Reading a nanobody interface on a transposase, replacement by replacement

The starting design is a 113-residue nanobody modeled against a face made mostly of beta strands on a transposase from the Bacteroidota/Chlorobiota group. The structures and binding effects here are all computed predictions, not measurements.

Target sequence, possibly a single domain: MFPSELMEYFEISKFELLCSLETRKEYWLIEFEEKNELPHGYSSLDYESKGFIGSKLIQDFPLRGKAVYLSINKRRWRHKQTGAIIKRDFTFIADGSKFTKELSDFLKDRG

Starting nanobody: DVQLVESGGGLVQPGGSLRLSCAASESIVGIPKLAWYRQGPGEQRELVAVIFSDGLKLYADSVKGRFTISRDNAKNMVYLLMSNLRPEDTAVYYCNRGSRDPWGQGTQVTVSS

The predicted pose of the binder on its target:
Amino acid sequence: MFPSELMEYFEISKFELLCSLETRKEYWLIEFEEKNELPHGYSSLDYESKGFIGSKLIQDFPLRGKAVYLSINKRRWRHKQTGAIIKRDFTFIADGSKFTKELSDFLKDRG
Amino acid sequence: DVQLVESGGGLVQPGGSLRLSCAASESIVGIPKLAWYRQGPGEQRELVAVIFSDGLKLYADSVKGRFTISRDNAKNMVYLLMSNLRPEDTAVYYCNRGSRDPWGQGTQVTVSS
Repeated sequence: MFPSELMEYFEISKFELLCSLETRKEYWLIEFEEKNELPHGYSSLDYESKGFIGSKLIQDFPLRGKAVYLSINKRRWRHKQTGAIIKRDFTFIADGSKFTKELSDFLKDRG
Repeated sequence: DVQLVESGGGLVQPGGSLRLSCAASESIVGIPKLAWYRQGPGEQRELVAVIFSDGLKLYADSVKGRFTISRDNAKNMVYLLMSNLRPEDTAVYYCNRGSRDPWGQGTQVTVSS
């Protein structure tokens, strides 16, 4: 089960099983795209979609015994007059980490 | 707003090799992943290989051991070296960084039996 924020604000756009020659392991690569819904407190009268800000690649707990990489495609919106950029921040991504927050917390607890 | 242009396709015999090239309009250094996809006649587009910014390379099972993805950050190029080609590899090949980027024209690879 993926983090609730991921399921609430994103849609799965790709779900692939891939192989690494380097590690000789199989990996899930799951691509998520943020829905085009403005963050709470912002109006479509004032803000317009500015598309996706490149992807962030993060690792999550294994799925059916295989490692998982999540490719997270976040959106941003632009204020129509001032040009100010807004975006959502998500708690499921650990700060400065290649891991989901849940996996990062689990690893710290066991350390 | 990175544009990616594919080239290097052609007609080859089974067992042959080709190197596909993907030229980027801007620096690729900050792009977390770049990938090759392919679409055969009447099929949906499928992921073939991906290269991450940290150097990790992943492959679909159907091409592992035969295809090699690489990137040259200085030249803003991504490559797909295809070896031991089979008729099943016949497809239009596309280079793309993510699910919502526009697809290019692609480059046709035809493996003649």

Numbering runs sequentially along each chain, with no antibody scheme. Target residues are always called that, and all others belong to the binder.

CDR2 supplies a largely hydrophobic surface: F52 rests on target L57, L56 on target Y69, and L58 on target L18, S20 and Y27, while Y59 pairs its backbone with target C19. In CDR1, P32 touches target S55 and K33 forms a salt bridge with target E31. In CDR3, S99 hydrogen bonds to target S13 and E33, and R100 pairs with that same glutamate. Framework residues R45, L47 and K64 also make contact.

1. Scoring L56F together with S99Q suggests better binding to the target. The leucine reaches only target Y69, whereas the broader phenyl ring also covers target S20, T23 and Y27. Q99 trades the serine's hydrogen bonds for packing against target K14. This design alone cannot divide the credit, and both replacements go forward in the current lead.

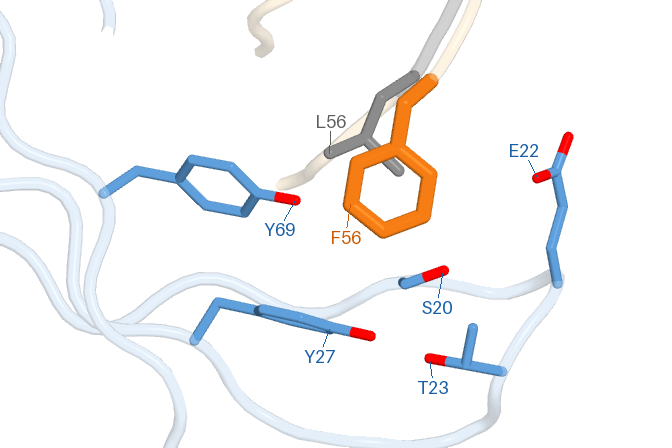
L56F beside target S20, T23, Y27 and Y69, with the old side chain gray, the new one orange and target residues blue. Dashes in these pictures mark polar contacts in a single prediction; the text goes by what most predictions agree on, which may be fewer bonds.

2. With F52Y, the predicted association deteriorates sharply. F52 lies against target L57 and Y69, but the variant cannot be placed reliably. Perhaps this greasy site has no room or partner for the added hydroxyl.

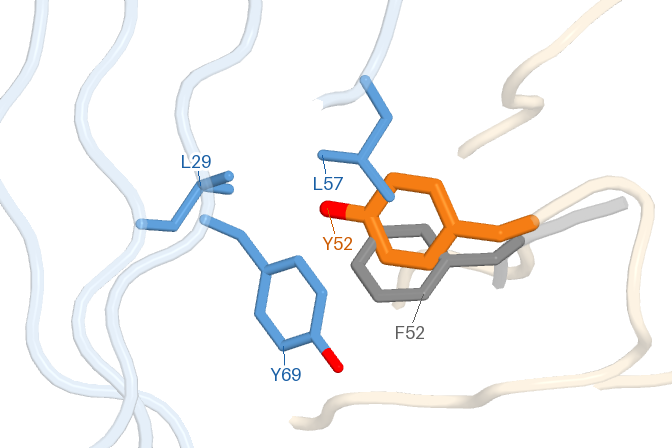
F52Y with target L29, L57 and Y69.

3. Versus the current lead, the CDR2 pair G55S and Y59R is predicted to bind far worse, and no dependable pose emerges. G55 has no lasting target contact, while Y59 leans on target L21 beside its backbone bond. Losing either the ring or glycine's backbone freedom could be responsible.

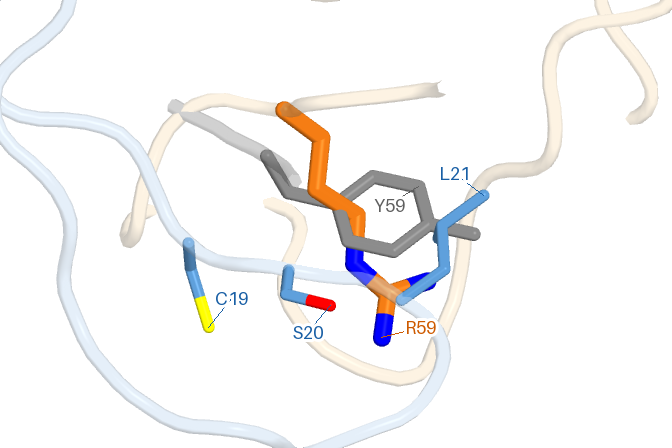
Y59R with target C19, S20 and L21.

4. Next comes R100Y, whose computed binding is on par with that of the current lead. Arginine lies along target E33 and F52, and tyrosine along target E11 and E33. Elsewhere, D54 gains a salt bridge to target K56, while F52 leaves target L57 and Q99 leaves target K14. These shifts may cancel, and R100 stays.

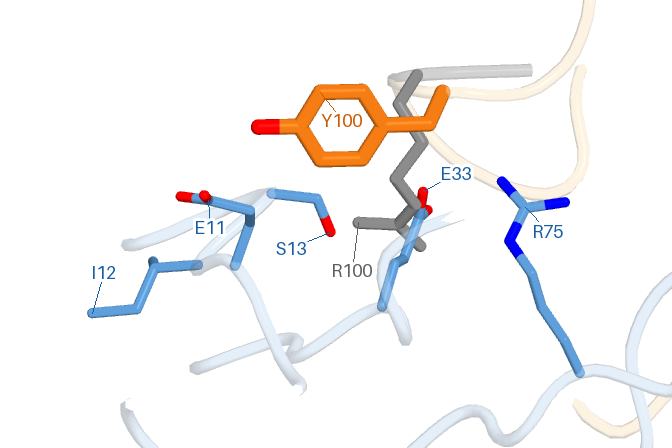
R100Y near target E11, S13 and E33, with the old binder laid onto the new pose.

5. The thing to know about G55K with F56E is that it greatly weakens the modeled interaction. F56 spans target S20, T23, Y27 and Y69, where burying a carboxylate would probably be costly. With no trustworthy pose, though, the lysine remains a suspect too.

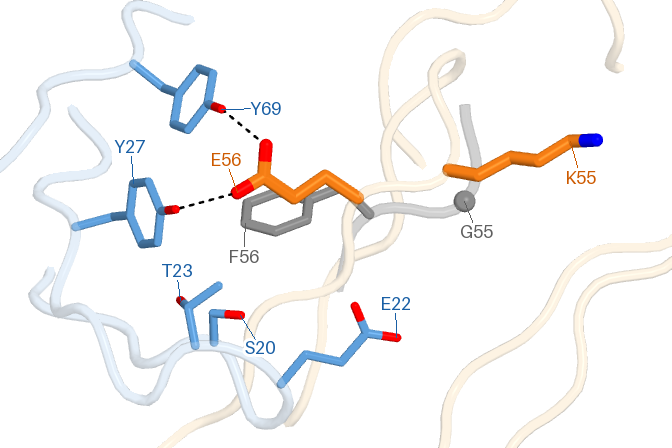
F56E and G55K with target S20, E22, T23, Y27 and Y69.

6. Under L58T plus R100S, expected affinity drops steeply and the binder's placement becomes uncertain. In the lead, L58 sits on target L18, S20 and Y27, and R100 on target E33 and F52. Both new side chains are shorter and could leave gaps, but this pair cannot show which matters.

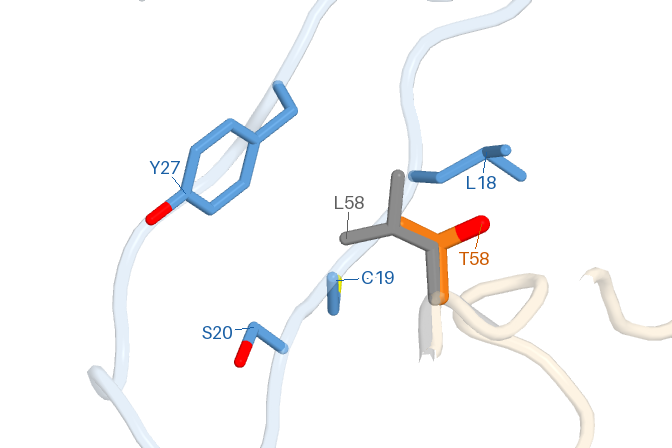
L58T near target L18, S20 and Y27, with the variant laid onto the earlier design's pose.

7. Scoring R100V suggests unchanged binding. Valine keeps the contact with target F52 but not target E33, and Q99 slips off target K14. The lead stays as it is, although its long, charged side chain at 100 looks dispensable.

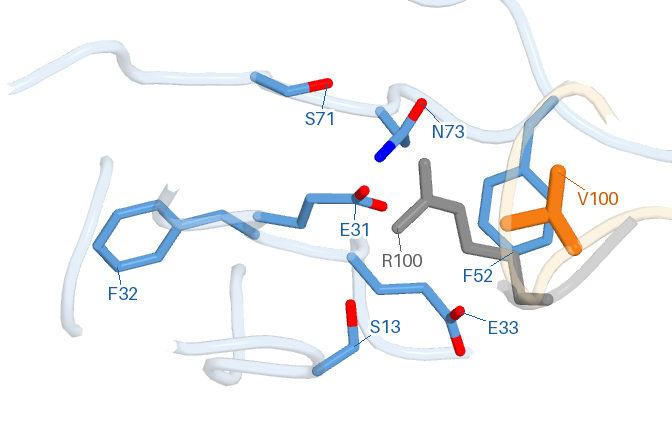
R100V with target E33, F52 and N73 among its neighbors.

8. With F56L, the modeled association seems to deteriorate. Position 56 retreats from target S20, T23 and Y27 to target Y69 alone, while P32 loses target S55 and Q99 loses target K14. Because Q99 is still present, this reversion shows that the phenylalanine itself helps the prediction.

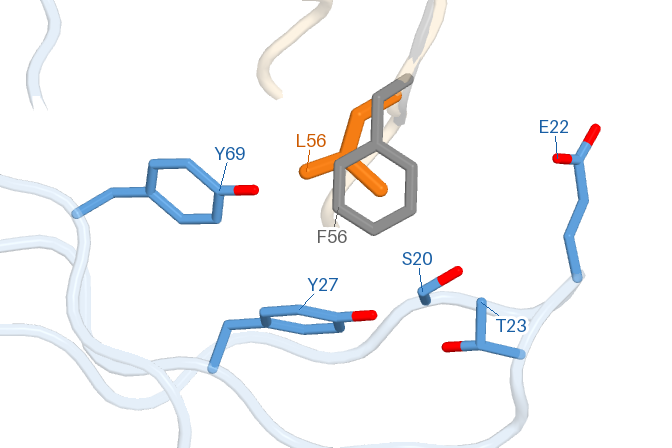
F56L with target S20, T23, Y27 and Y69.

9. Versus the current lead, V50D is expected to bind far worse. This CDR2 valine only grazes target L18 and L29, yet the aspartate variant finds no convincing pose. A charge shielded from water beside two leucines is a plausible cause, so light contact need not mean freedom to change.

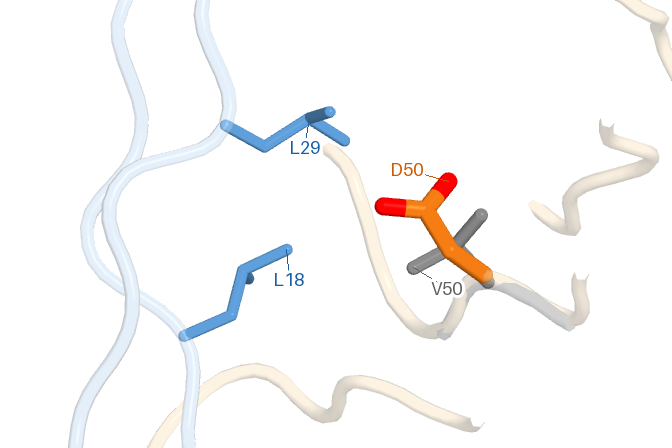
V50D near target L18 and L29, with the variant laid onto the earlier design's pose.

10. For K33T, predicted binding is weaker than that of the current lead. Lysine reaches target E31 to form a salt bridge, whereas the short, neutral threonine merely brushes target S55. Q99 also loses target K14, but the missing charge pair is the likelier explanation.

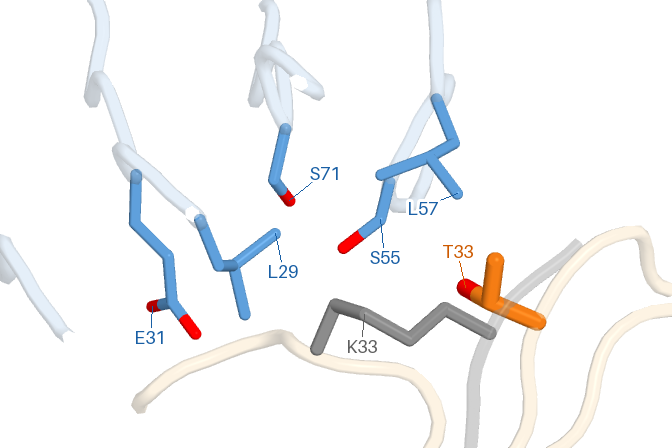
K33T with target L29, E31, S55 and S71.

11. The thing to know about P32D is that it strengthens the computed interaction. Proline rests on target S55, while aspartate packs against target L57 and hydrogen bonds to its backbone. Satisfying a backbone group on that strand apparently outweighs F56 losing touch with target Y69. D32 joins F56 and Q99 in the current lead.

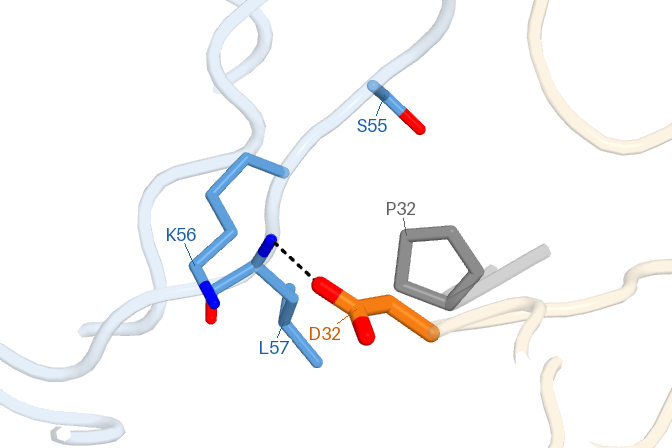
P32D with target S55, K56 and L57.

12. Under D32Y with F56L, predicted affinity falls a long way, leaving no reliable complex to inspect. The pair removes both the aspartate bonded to target L57 and the ring covering target S20, T23 and Y27. F56L is already unfavorable in design 8, and the tyrosine's share is unknown.

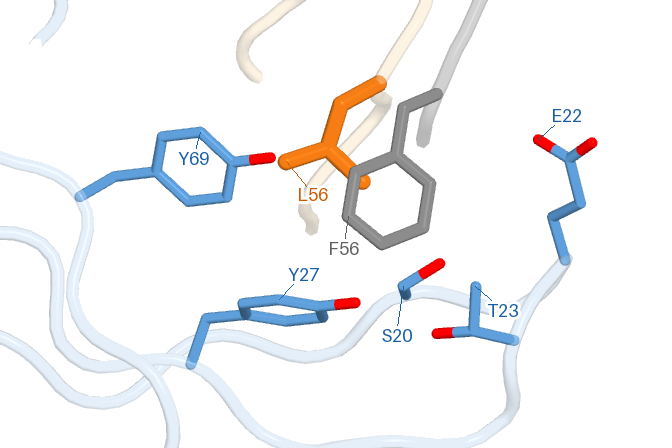
F56L with target S20, E22, T23, Y27 and Y69.

13. Scoring G30S suggests essentially the same binding. Neither residue at this CDR1 position holds a contact with the target, which fits the result. The lead keeps its glycine.

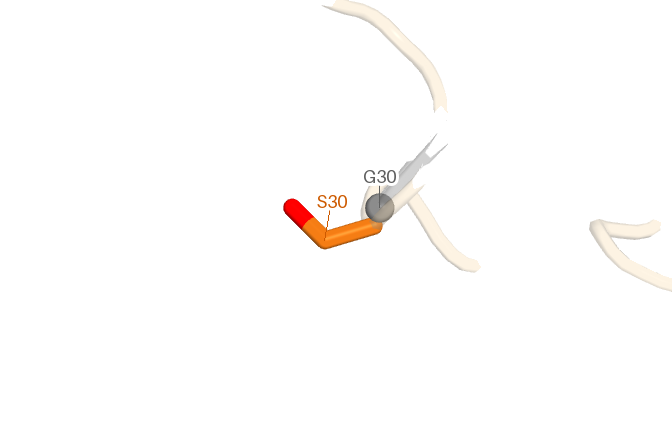
G30S, with no target residue close enough to be drawn.

14. With F56S, the computed association deteriorates badly. Serine keeps none of the ring's contacts with target S20, T23 and Y27, and F52 also comes off target Y69. A small polar side chain seems to leave this patch uncovered and loosen the neighboring packing.

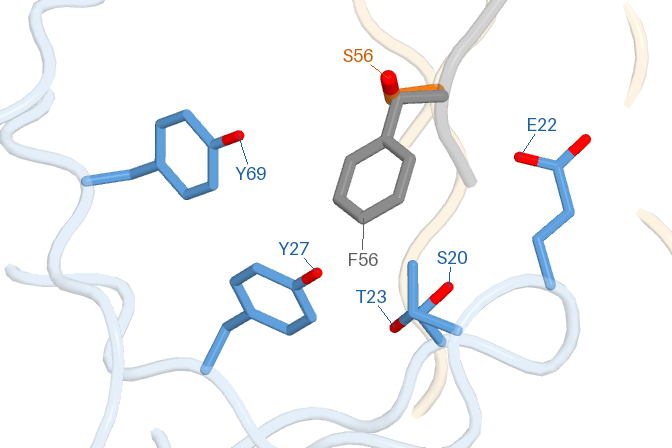
F56S with target S20, T23, Y27 and Y69.

15. Versus the current lead, F56T is predicted to bind worse. Threonine gives up the same patch and only skims target Y69. Its extra methyl may explain why it suffers less than serine, but like leucine it does not replace the ring.

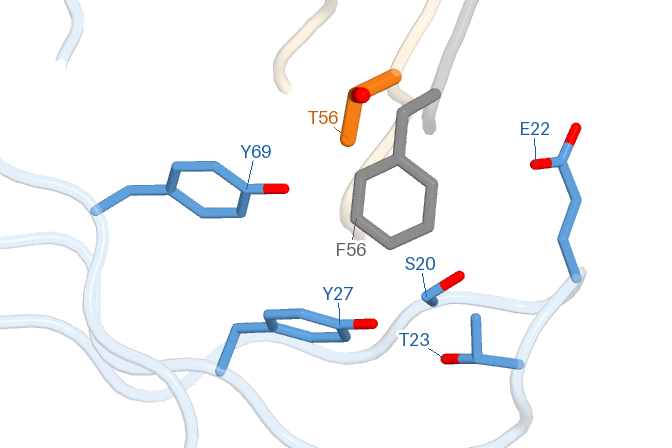
F56T with target S20, T23, Y27 and Y69.

16. For R100S alone, modeled binding is stronger than that of the current lead. Arginine's salt bridge to target E33 and its packing there and on target F52 give way to side-chain and backbone hydrogen bonds with that glutamate. R97 now meets target G54, the G98 backbone bonds to target N73, and Q99 packs against that asparagine. The small residue probably lets CDR3 settle closer, and it is kept. This points toward L58T as the problem in design 6, although that design also lacks D32.

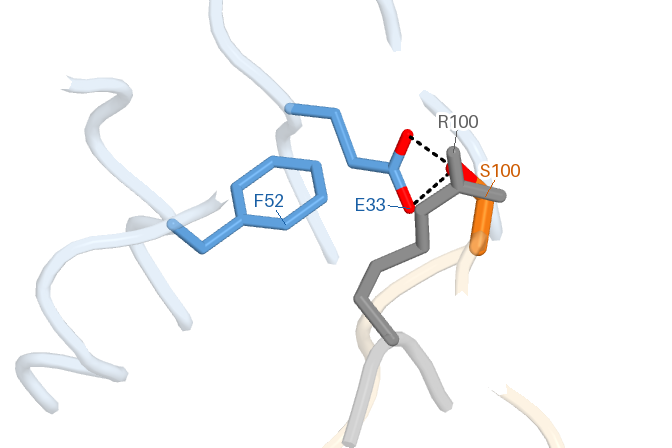
R100S with target E33 and F52.

17. The thing to know about F52M is that it leaves the predicted interaction about where it was. Flexible, nonpolar methionine covers target L57 and Y69 as the ring does. K33 gains contact with target L57, V50 loses target L29, and the lead retains F52.

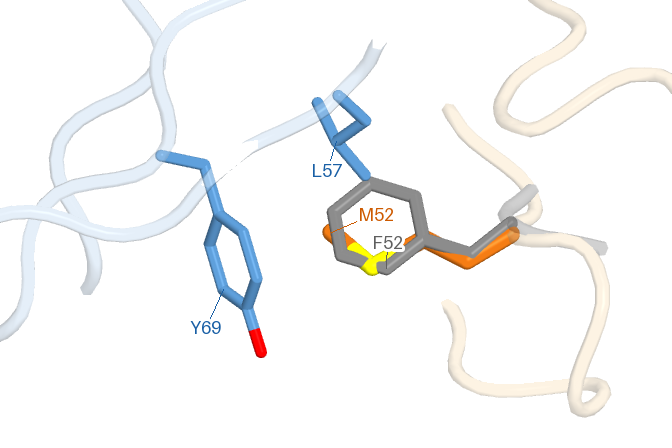
F52M with target L57 and Y69.

18. Under K33N with D101I, expected affinity goes down sharply. K33 pairs with target E31 and lies against target L29 and S71, whereas asparagine bonds to target S55 and touches target L57. Framework Y37 also loses its hydrogen bond and packing with target E31, and V50 leaves target L29. Position 101 in CDR3 hardly reaches target F52 either way. The contacts implicate K33N, but an effect of D101I on loop shape cannot be excluded.

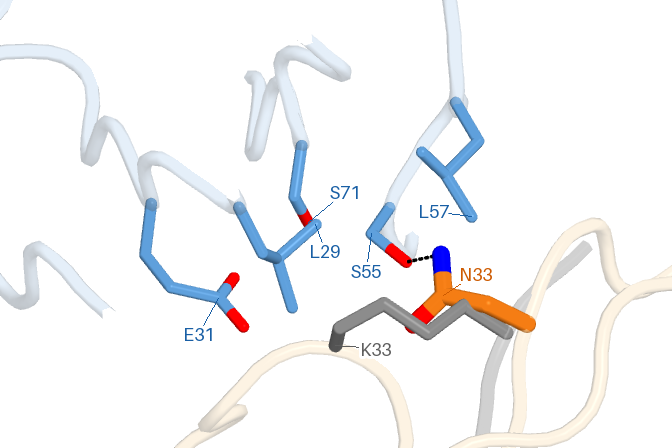
K33N with target L29, E31, S55, L57 and S71.

The best overall is design 16, which carries P32D, L56F, S99Q and R100S. It is predicted to bind far better than the start, with a confidently modeled interface.

Final sequence: DVQLVESGGGLVQPGGSLRLSCAASESIVGIDKLAWYRQGPGEQRELVAVIFSDGFKLYADSVKGRFTISRDNAKNMVYLLMSNLRPEDTAVYYCNRGQSDPWGQGTQVTVSS

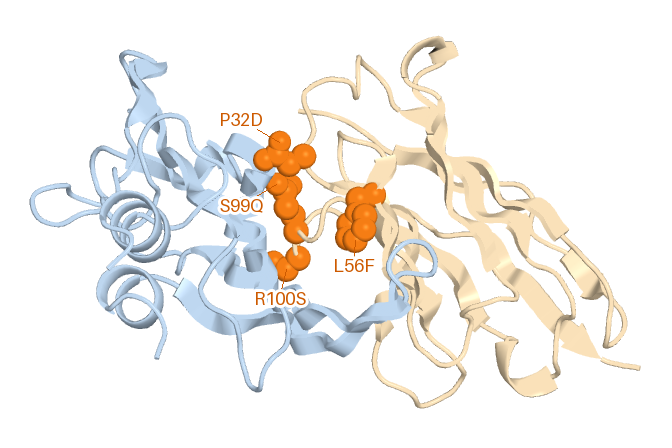
The final complex, with the target pale blue, the binder pale orange and side chains that differ from the start as orange spheres.

Against this target, the predictions favor a hydrophobic CDR2 flanked by well-placed polar contacts. Position 56 does best with phenylalanine over target S20, T23 and Y27, and position 52 accepts phenylalanine or methionine against target L57 and Y69. V50 is worth keeping, as are G55, L58 and Y59, though the evidence for those three comes only from paired replacements.

On the polar side, the models prefer aspartate at 32 for the backbone of target L57, lysine at 33 for target E31, and serine at 100 for target E33, with the adjoining loop against target N73. They disfavor a charge at 50, a hydroxyl on the ring at 52, smaller or polar residues at 56, and short neutral residues at 33.